Editing a minibinder against an AcrR family transcriptional regulator

The target is an AcrR family transcriptional regulator, with this sequence: MSMSSTMSSPRRAPQQERGERRVAQLLDAAASLLAEVGYDAATMTEIADRANASIGTVYQYFPNKPAIVLALRSQYVAEMEERWAHLNEETVAEMSAEQIAHRFVELTTDFVEEHPAYFAILDAPVKYKRSQEARNRLRERIAKVFRSKKPAISQEVAFRMANVALGIIKSMNKLYAETNSKEREELVKEYKVALAAYLNSRLAPFHKDRMQK

The starting design is a minibinder of 64 residues: SEDRRRAFFKFIRILVEYQREHGDGEVDFDELKEFARERVDDDEIIDIFERFLLFLEFQDELND

In silico complex, binder last:
């Protein structure tokens, strides 16, 4: 009776690993091409060429250019979600309001600097139905961070603060996309000042720490 | 991690299957979520998918 051999390692077909590697190669080629020529100029044939693959192989994995772009967005989102995981109740307990503000700003700007295709992917005409539920959950996640720093604020106030913080970051991202590399560093500094001033005002321990000085 | 890497590639396959069935039209993230639940039994994988979908909306929110 050999029962232990079936439980020790999940089966991994060599074909599955090869398919995953091929998807990664296609996405890398697409990102490289999009960063160079933009969405409109990029073609499935050029993606295939850059990936050292036949056009038939590309279509085996992706039915069209919008599908590759949405897959790239998902790859970037998976990486971005991992970075946002560092803004949780445990880590923010050790952070000042200024450090939290700087981290919010840096989450996007660091990512854009590391991923040259970022704006080309976002500019692509890939349509999807926006989700109010997902937007609300995002704001609730940010509000939870604020309430962990200052438990006395209500959920309603914290949600409103999340809206303001997102609005500040959204404004920054819009200008950042339109600003050359020389001016981007200064733009980021100004937005760090703005968001830090806001969060210092709203999250500061008003009664105890200020009265003891 | 291997679980997160496995979830990512499974998400890509499900996304492509969804697009093949629904064409080049508008992607509905709530429909995609249900589509994924029909094809994946692992709750940890589904939780990761929902975080991916949340951050797809977040990415668009920040760049509206």
């Amino acid at each position: 009776m050999s029962m232990s051999s079936t439980m020790s390692s999940p089966r991994r077909a060599p074909q599955q690993e090869r398919g995953e590697r091929r998807v990664a190669q296609l996405l890398d080629a697409a990102a490289s091409l999009l960063a160079e020529v933009g969405y409109d100029a990029a073609t499935m044939t050029e993606i295939a060429d850059r990936a050292n693959a036949s056009i038939g192989t590309v279509y085996q994995y992706f039915p069209n250019k919008p599908a590759i772009v949405l897959a790239l967005r998902s790859q970037y989102v998976a990486e971005m979600e991992e970075r946002w995981a560092h803004l949780n109740e445990e880590t923010v307990a050790e952070m000042s309001a200024e450090q939290i503000a700087h981290r919010f700003v840096e989450l996007t700007t660091d990512f854009v600097e590391e991923h040259p295709a970022y704006f080309a992917i976002l500019d692509a005409p890939v349509k999807y139905k926006r989700s109010q539920e997902a937007r609300n959950r995002l704001r609730e996640r940010i509000a939870k961070v604020f309430r962990s720093k200052k438990p006395a604020i209500s959920q309603e106030v914290a949600f409103r603060m999340a809206n303001v913080a997102l609005g500040i970051i959204k404004s920054m991202n819009k200008l950042y996309a339109e600003t050359n590399s020389k001016e981007r560093e200064e733009l980021v500094k100004e937005y760090k000042v703005a968001l830090a001033a806001y969060l210092n005002s709203r999250l500061a321990p008003f009664h105890k720490d200020r009265m003891q000085k | 991690s291997e679980d997160r890497r496995r979830a990512f590639f499974k998400f890509i396959r499900i996304l492509v299957e969804y697009q093949r069935e629904h064409g080049d039209g508008e992607v509905d993230f709530d429909e995609l979520k249900e589509f994924a639940r029909e094809r994946v039994d692992d709750d940890e994988i589904i939780d990761i998918f929902e975080r991916f979908l949340l951050f797809l909306e977040f990415q668009d929110e920040l760049n509206d």

The site is mostly helical. The binder's first helix lies across target residues including Glu20, Val23, Phe62 and the stretch from Ala67 to Glu82. The binder loop that follows runs beside target Lys127 to Lys129, backbone to backbone. The binder's third helix meets nonpolar target residues such as Val77, Trp84 and Leu138, bordered by Glu81 and several arginines.

Nothing here is measured: every structure and every effect on binding is a model's prediction. Each variant is built on the best design so far, called the current lead, and compared with it.

1. A change is made to the binder's first helix: Phe9Lys. The predicted outcome for binding is a large decline. Phe9 rests against target Glu20 and Val23, whereas the lysine finds no lasting partner. A salt bridge to Glu20 might seem possible, but none persists, and the likely cost is the loss of the ring's packing. The starting design remains the current lead.

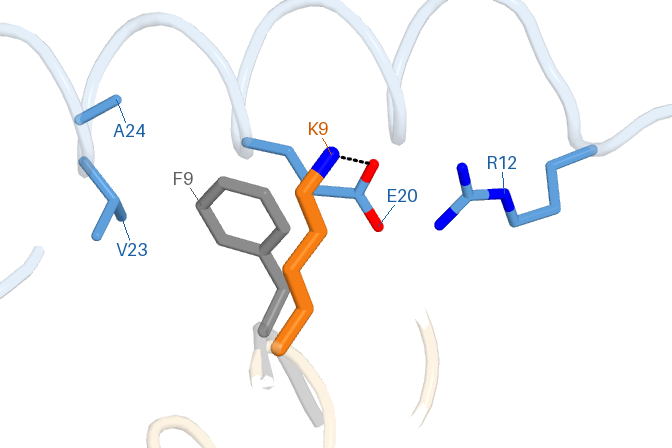
Phe9Lys near target Arg12, Glu20, Val23 and Ala24, with the old side chain gray, the new one orange and target residues blue. These views use one predicted model apiece and draw its polar contacts as dashes; the description keeps to bonds found in a majority of the models.

2. With Phe29Tyr/Glu50Ile in place, the binder is predicted to bind much more loosely. In the second helix, Tyr29 keeps the contact with target Tyr128 and adds Lys129 and Arg130. Position 50 only grazes target Arg137, before and after. Elsewhere, binder Glu57 loses its salt bridge to target Arg130, and binder Asp60 its hydrogen bond to Tyr128. Those losses may contribute, but neither edit can be singled out, and both are dropped.

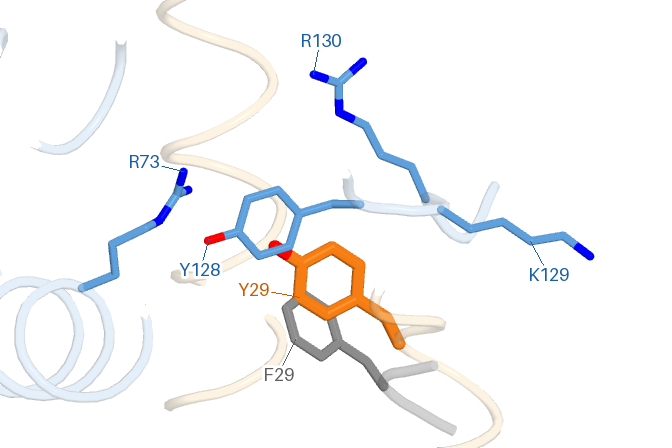
Phe29Tyr beside target Arg73, Tyr128, Lys129 and Arg130.

3. After Gln19Met, the binder is expected to hold the target more tightly than the current lead does. Late in the first helix, glutamine touches only target Ala67, while methionine reaches Pro66 and Leu70 as well. A flexible, nonpolar side chain plausibly suits this hydrophobic patch better than an amide. Binder Asp60 also gains a salt bridge to target Arg130 as binder Glu57 loses its own. This variant becomes the current lead.

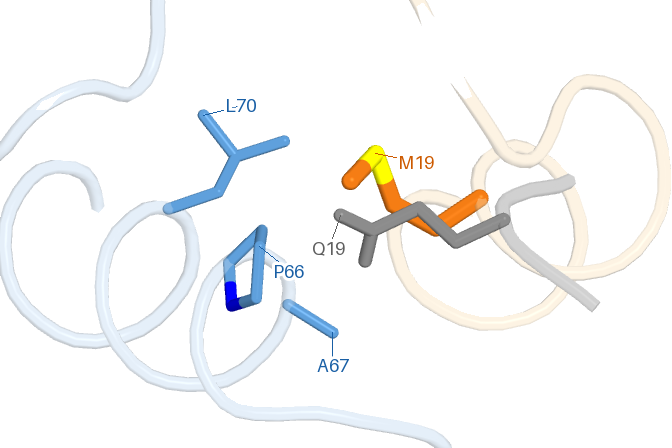
Gln19Met beside target Pro66, Ala67 and Leu70.

4. The first helix receives a pair of edits: Phe9Met/Arg20Tyr. The computed outcome is a steep decline in binding. Met9 still meets target Glu20 and Val23. Tyr20 keeps the arginine's contact with target Pro63 and its hydrogen bond to the Tyr59 backbone, but loses the bond to the Gln60 backbone. Binder Ile12 also parts from target Phe62. Either edit could be responsible, and neither is kept.

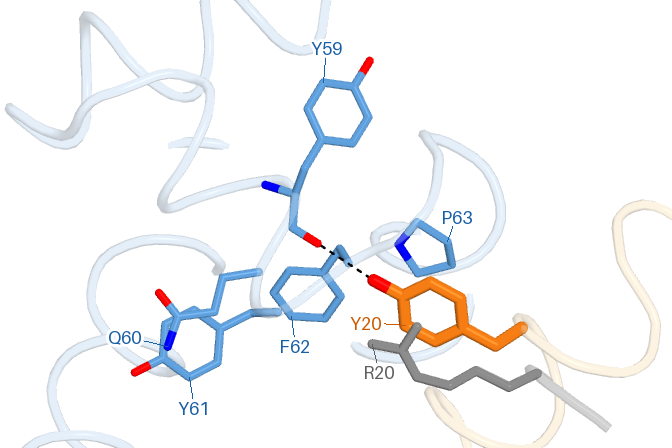
Arg20Tyr beside the target stretch from Tyr59 to Pro63.

5. Once Arg51Tyr is introduced, the modelled binder binds far more loosely. Arg51, in the third helix, forms a salt bridge with target Glu81. Tyrosine still lies against Glu81 and also reaches target Arg141, but it carries no charge. The added packing apparently cannot replace the charge pair, so Arg51 stays.

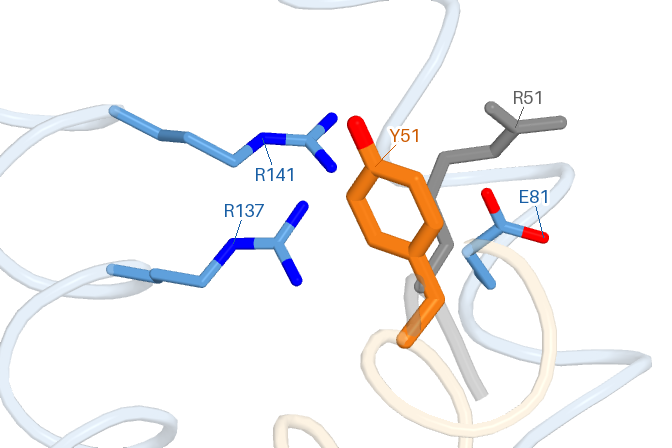
Arg51Tyr beside target Glu81, Arg137 and Arg141.

6. After Leu62Gln, the binder's predicted hold is much looser than the current lead's. Leu62, near the end of the third helix, sits against target Ile169; the polar glutamine merely brushes target Ala124 to Val126. The binder shifts on the target, and despite some new contacts, binder Arg51 loses its salt bridge to Glu81. This suggests that the leucine anchors the helix, and it is retained.

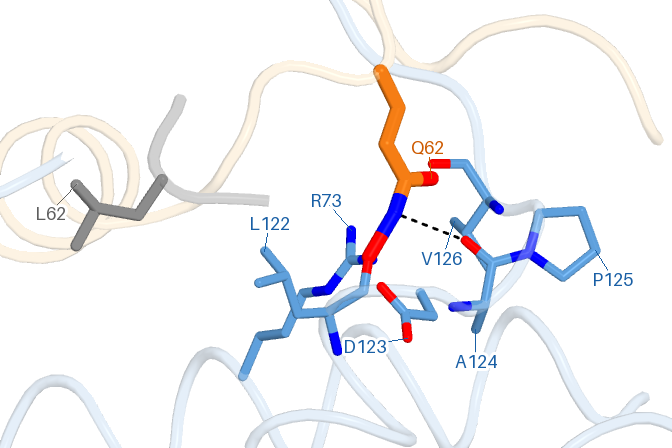
Leu62Gln, with the old binder overlaid on the new pose, near target Arg73 and Leu122 to Val126.

7. The third helix receives a pair of edits: Phe52Trp/Leu54Phe. The predicted outcome for binding is an improvement. Trp52 keeps the contact with target Ala78, extends to Val77 and Glu81, and gives Glu81 a hydrogen bond that a phenylalanine ring cannot offer. Phe54 keeps target Leu138 and adds Arg141. The larger side chains may fill this surface better, though their contributions cannot be separated. Both join Met19 in the current lead.

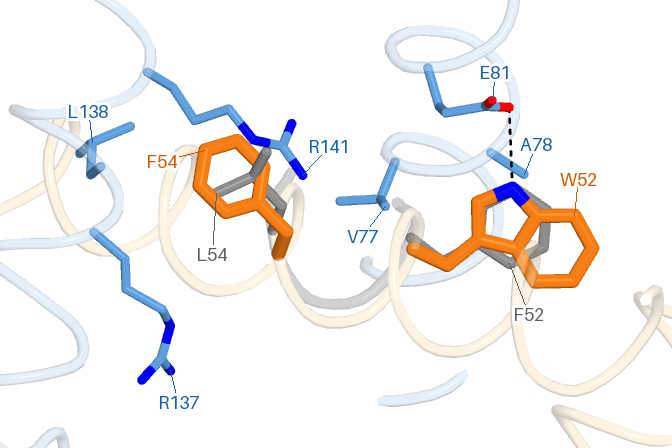
Phe52Trp/Leu54Phe beside target Val77, Ala78, Glu81, Leu138 and Arg141.

8. With Phe9His/Val27Ile in place, the binder is expected to bind about as before. Histidine preserves the contacts with target Glu20 and Val23, suggesting that a more polar ring can serve here. In the loop, Ile27 keeps the backbone hydrogen bonds to target Lys127 and Lys129 and adds a contact with Leu70, while packing against target Arg130 thins elsewhere. Neither edit is carried forward.

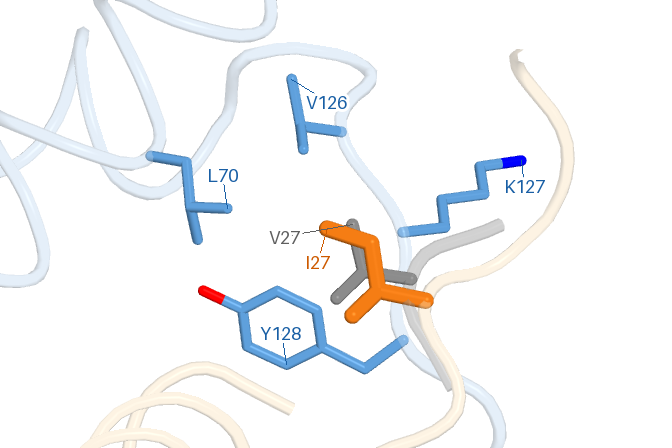
Val27Ile beside target Leu70, Val126, Lys127 and Tyr128.

9. After Asp64Asn, the modelled binder holds on about as tightly as the current lead does. Its terminal residue gives up a salt bridge to target Arg135 and only skims Lys170. A charge pair at a chain end, where motion and water can compete with it, may be worth little. The current lead keeps Asp64.

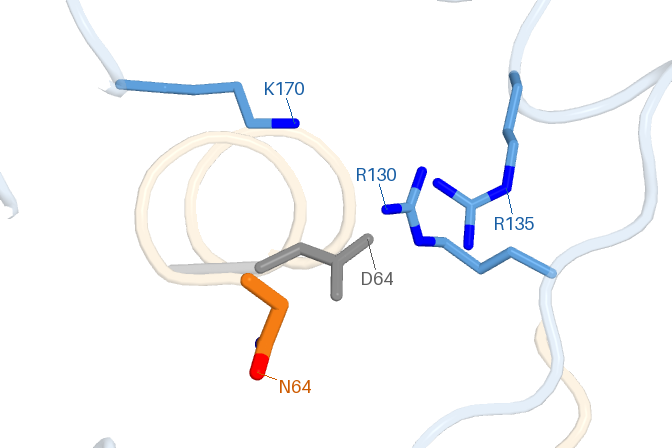
Asp64Asn near target Arg130, Arg135 and Lys170.

10. The binder is changed by Phe9Tyr/Gly25Glu. The computed outcome is essentially no change in binding. Tyr9 keeps a ring against target Glu20 and Val23 and also touches Gly19. In the loop, where glycine has no stable contact, Glu25 meets target Pro66 and Pro125 and pairs with the Lys127 backbone. Binder Asp28 loses its salt bridge to target Lys129, perhaps offsetting these gains. The current lead stands.

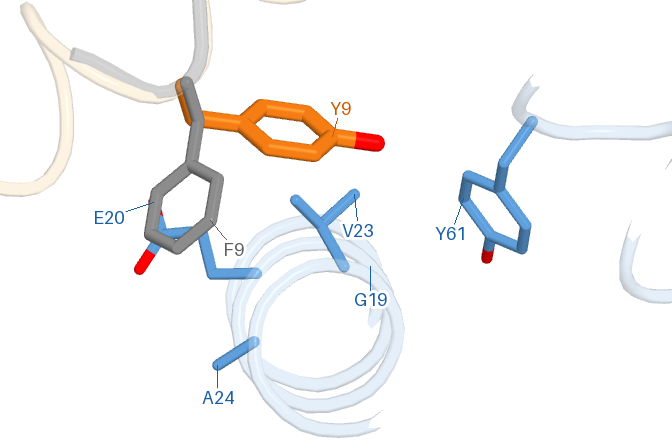
Phe9Tyr near target Gly19, Glu20, Val23, Ala24 and Tyr61.

11. Once Phe9Thr/Phe11Asn is introduced, the binder is predicted to bind much more loosely. Thr9 reaches target Glu20 but no longer Val23, and Asn11 loses the phenylalanine's contact with target Ser74. Replacing these rings with small polar groups probably strips useful packing from the first helix, although each edit's share is unknown. Both are discarded.

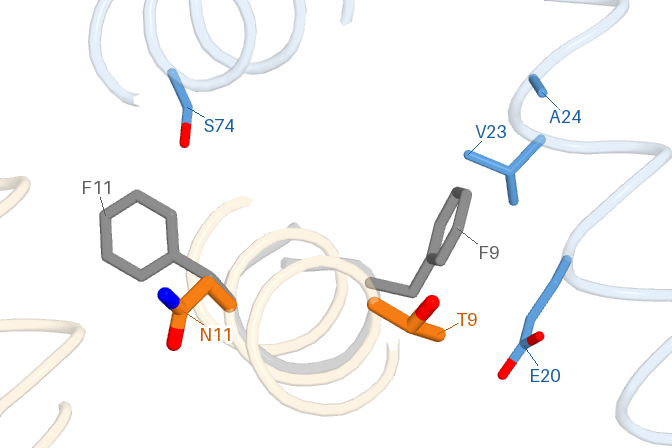
Phe9Thr/Phe11Asn near target Glu20, Val23, Ala24 and Ser74.

12. After Asp24Leu, the binder is expected to hold on more loosely than the current lead does. The loop aspartate hardly reaches target Asn64, whereas leucine lies against both Asn64 and Pro66. Binder Phe8 also gains target Leu27. These added contacts do not explain the decline. Asp24 stays.

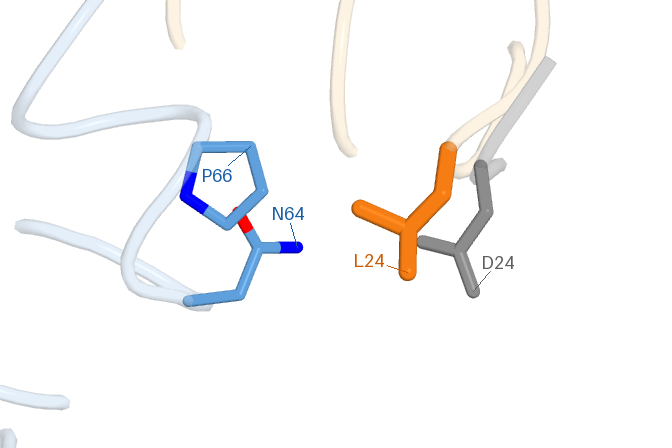
Asp24Leu beside target Asn64 and Pro66.

13. The first helix is changed by Phe11Arg/Arg20Met. The predicted outcome for binding is a large decline. Arg11 replaces ring packing on target Ser74 with hydrogen bonds. Met20 still touches target Pro63 but cannot donate the arginine's hydrogen bonds to the Tyr59 and Gln60 backbone. Binder Arg4 also loses its hold on target Ala78, Glu81 and Glu82. Any of these changes could matter, and neither edit is kept.

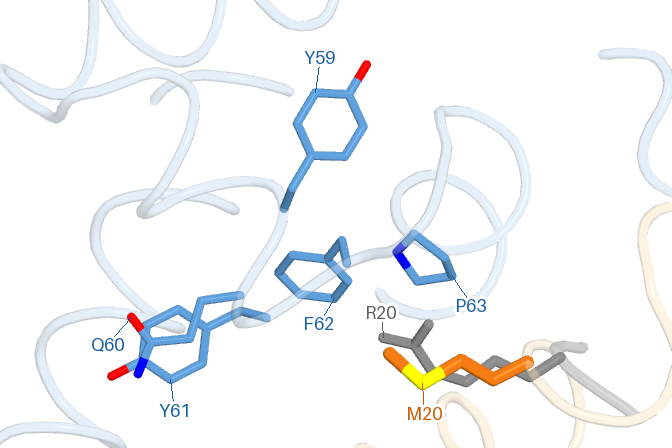
Arg20Met beside the target stretch from Tyr59 to Pro63.

14. With Val27Ile/Glu50Asp in place, the modelled binder binds much as before. Ile27 again adds target Leu70 while preserving the backbone pairing, and position 50 has no lasting target contact with either acid. The loop's pairing seems to be served equally by valine and isoleucine, both branched close to the backbone. The current lead is unchanged.

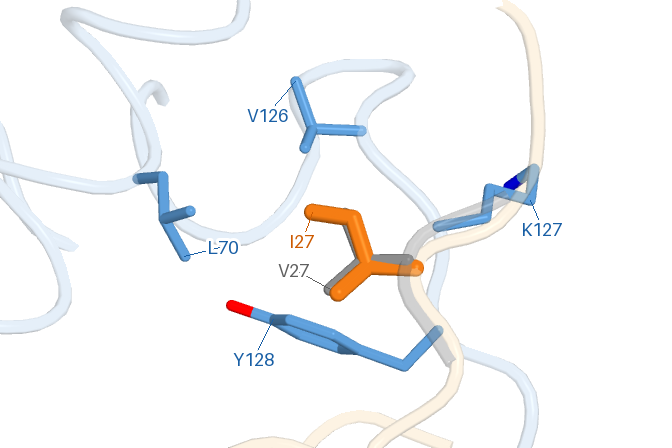
Val27Ile with target Leu70 and Val126 to Tyr128.

15. After Asp3Leu/Phe55Trp, the binder's predicted hold is about as tight as the current lead's. Position 3, early in the first helix, does not steadily engage the target in either form. In the third helix, Trp55 keeps the phenylalanine's contacts with target Val77, Met80, Glu81 and Trp84 and adds Leu107. This pair alone cannot show whether the edits are each neutral or cancel out. Neither is taken up.

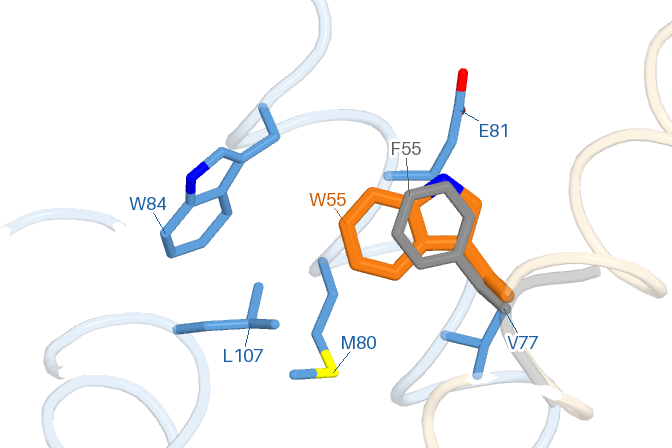
Phe55Trp among target Val77, Met80, Glu81, Trp84 and Leu107.

16. A single change is made to the binder: Phe55Trp. The computed outcome is no appreciable change in binding. The larger ring again adds target Leu107 to the existing contacts. With the edit isolated, the pocket appears to have room for tryptophan without rewarding it, and Phe55 remains.

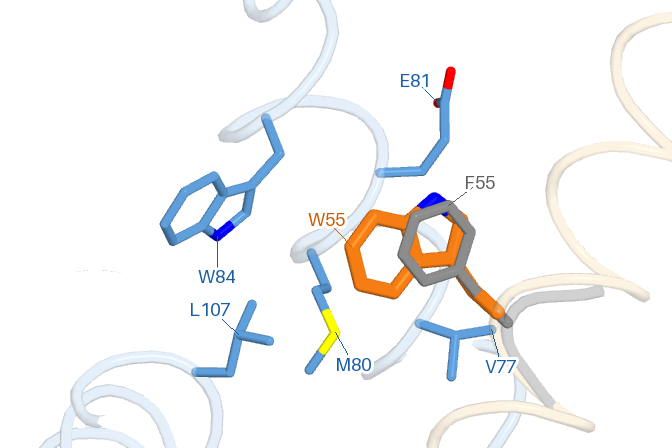
Phe55Trp beside target Val77, Met80, Glu81, Trp84 and Leu107.

17. Once Met19Val/Glu61Gln is introduced, the binder is expected to bind about as before. Val19 keeps target Ala67 but loses Pro66 and Leu70. In the third helix, Gln61 trades salt bridges with target Arg130, Arg135, Arg139 and Lys170 for hydrogen bonds to Arg139 and the Ala134 backbone. Those bonds may compensate, or one edit may offset the other. The current lead keeps Met19 and Glu61.

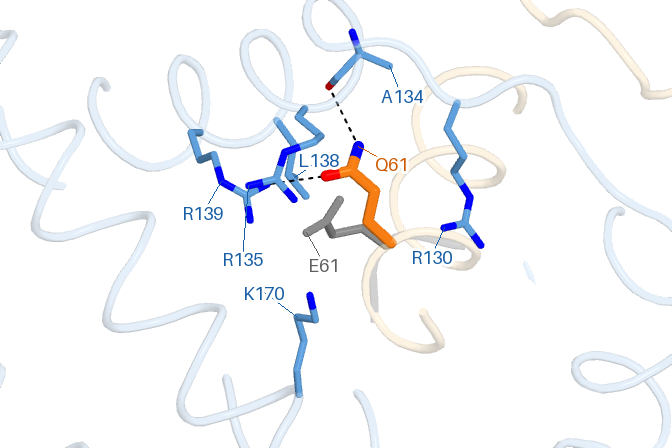
Glu61Gln among target Arg130, Ala134, Arg135, Leu138, Arg139 and Lys170.

The best design overall carries Gln19Met/Phe52Trp/Leu54Phe. It is predicted to bind far better than the starting design, and its interface is modelled with confidence.

Its sequence is: SEDRRRAFFKFIRILVEYMREHGDGEVDFDELKEFARERVDDDEIIDIFERWLFFLEFQDELND

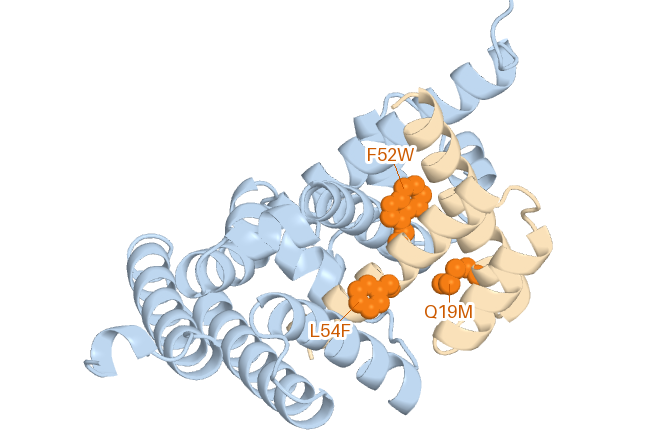
The whole final complex, with the target pale blue, the binder pale orange and the side chains of Gln19Met/Phe52Trp/Leu54Phe as orange spheres.

What, then, does this target want from a binder? Along the binder's first helix, the predictions favor a ring at position 9 against target Glu20 and Val23. Phenylalanine serves, and histidine and tyrosine are tolerated in paired edits. At position 19 they favor methionine over glutamine, covering target Pro66, Ala67 and Leu70, though valine is tolerated alongside Glu61Gln. Binder Phe11 and Arg20 are prudent to keep, but the evidence for each comes only from paired edits.

Along the third helix, the predictions favor positively charged Arg51 opposite target Glu81, the aromatic combination of Trp52 and Phe54, and nonpolar Leu62 against target Ile169. Binder position 55 accepts phenylalanine or tryptophan. In the binder's loop, valine or isoleucine at position 27 maintains the backbone pairing with target Lys127 and Lys129.

The clearest edits to avoid are Phe9Lys, Arg51Tyr and Leu62Gln, with Asp24Leu carrying a smaller predicted cost. Salt bridges need judging one by one, since binder Arg51's appears important and Asp64's dispensable. Extra contacts alone often bring no gain. The predictions favor fuller coverage of the target's nonpolar patches while the existing anchors stay in place.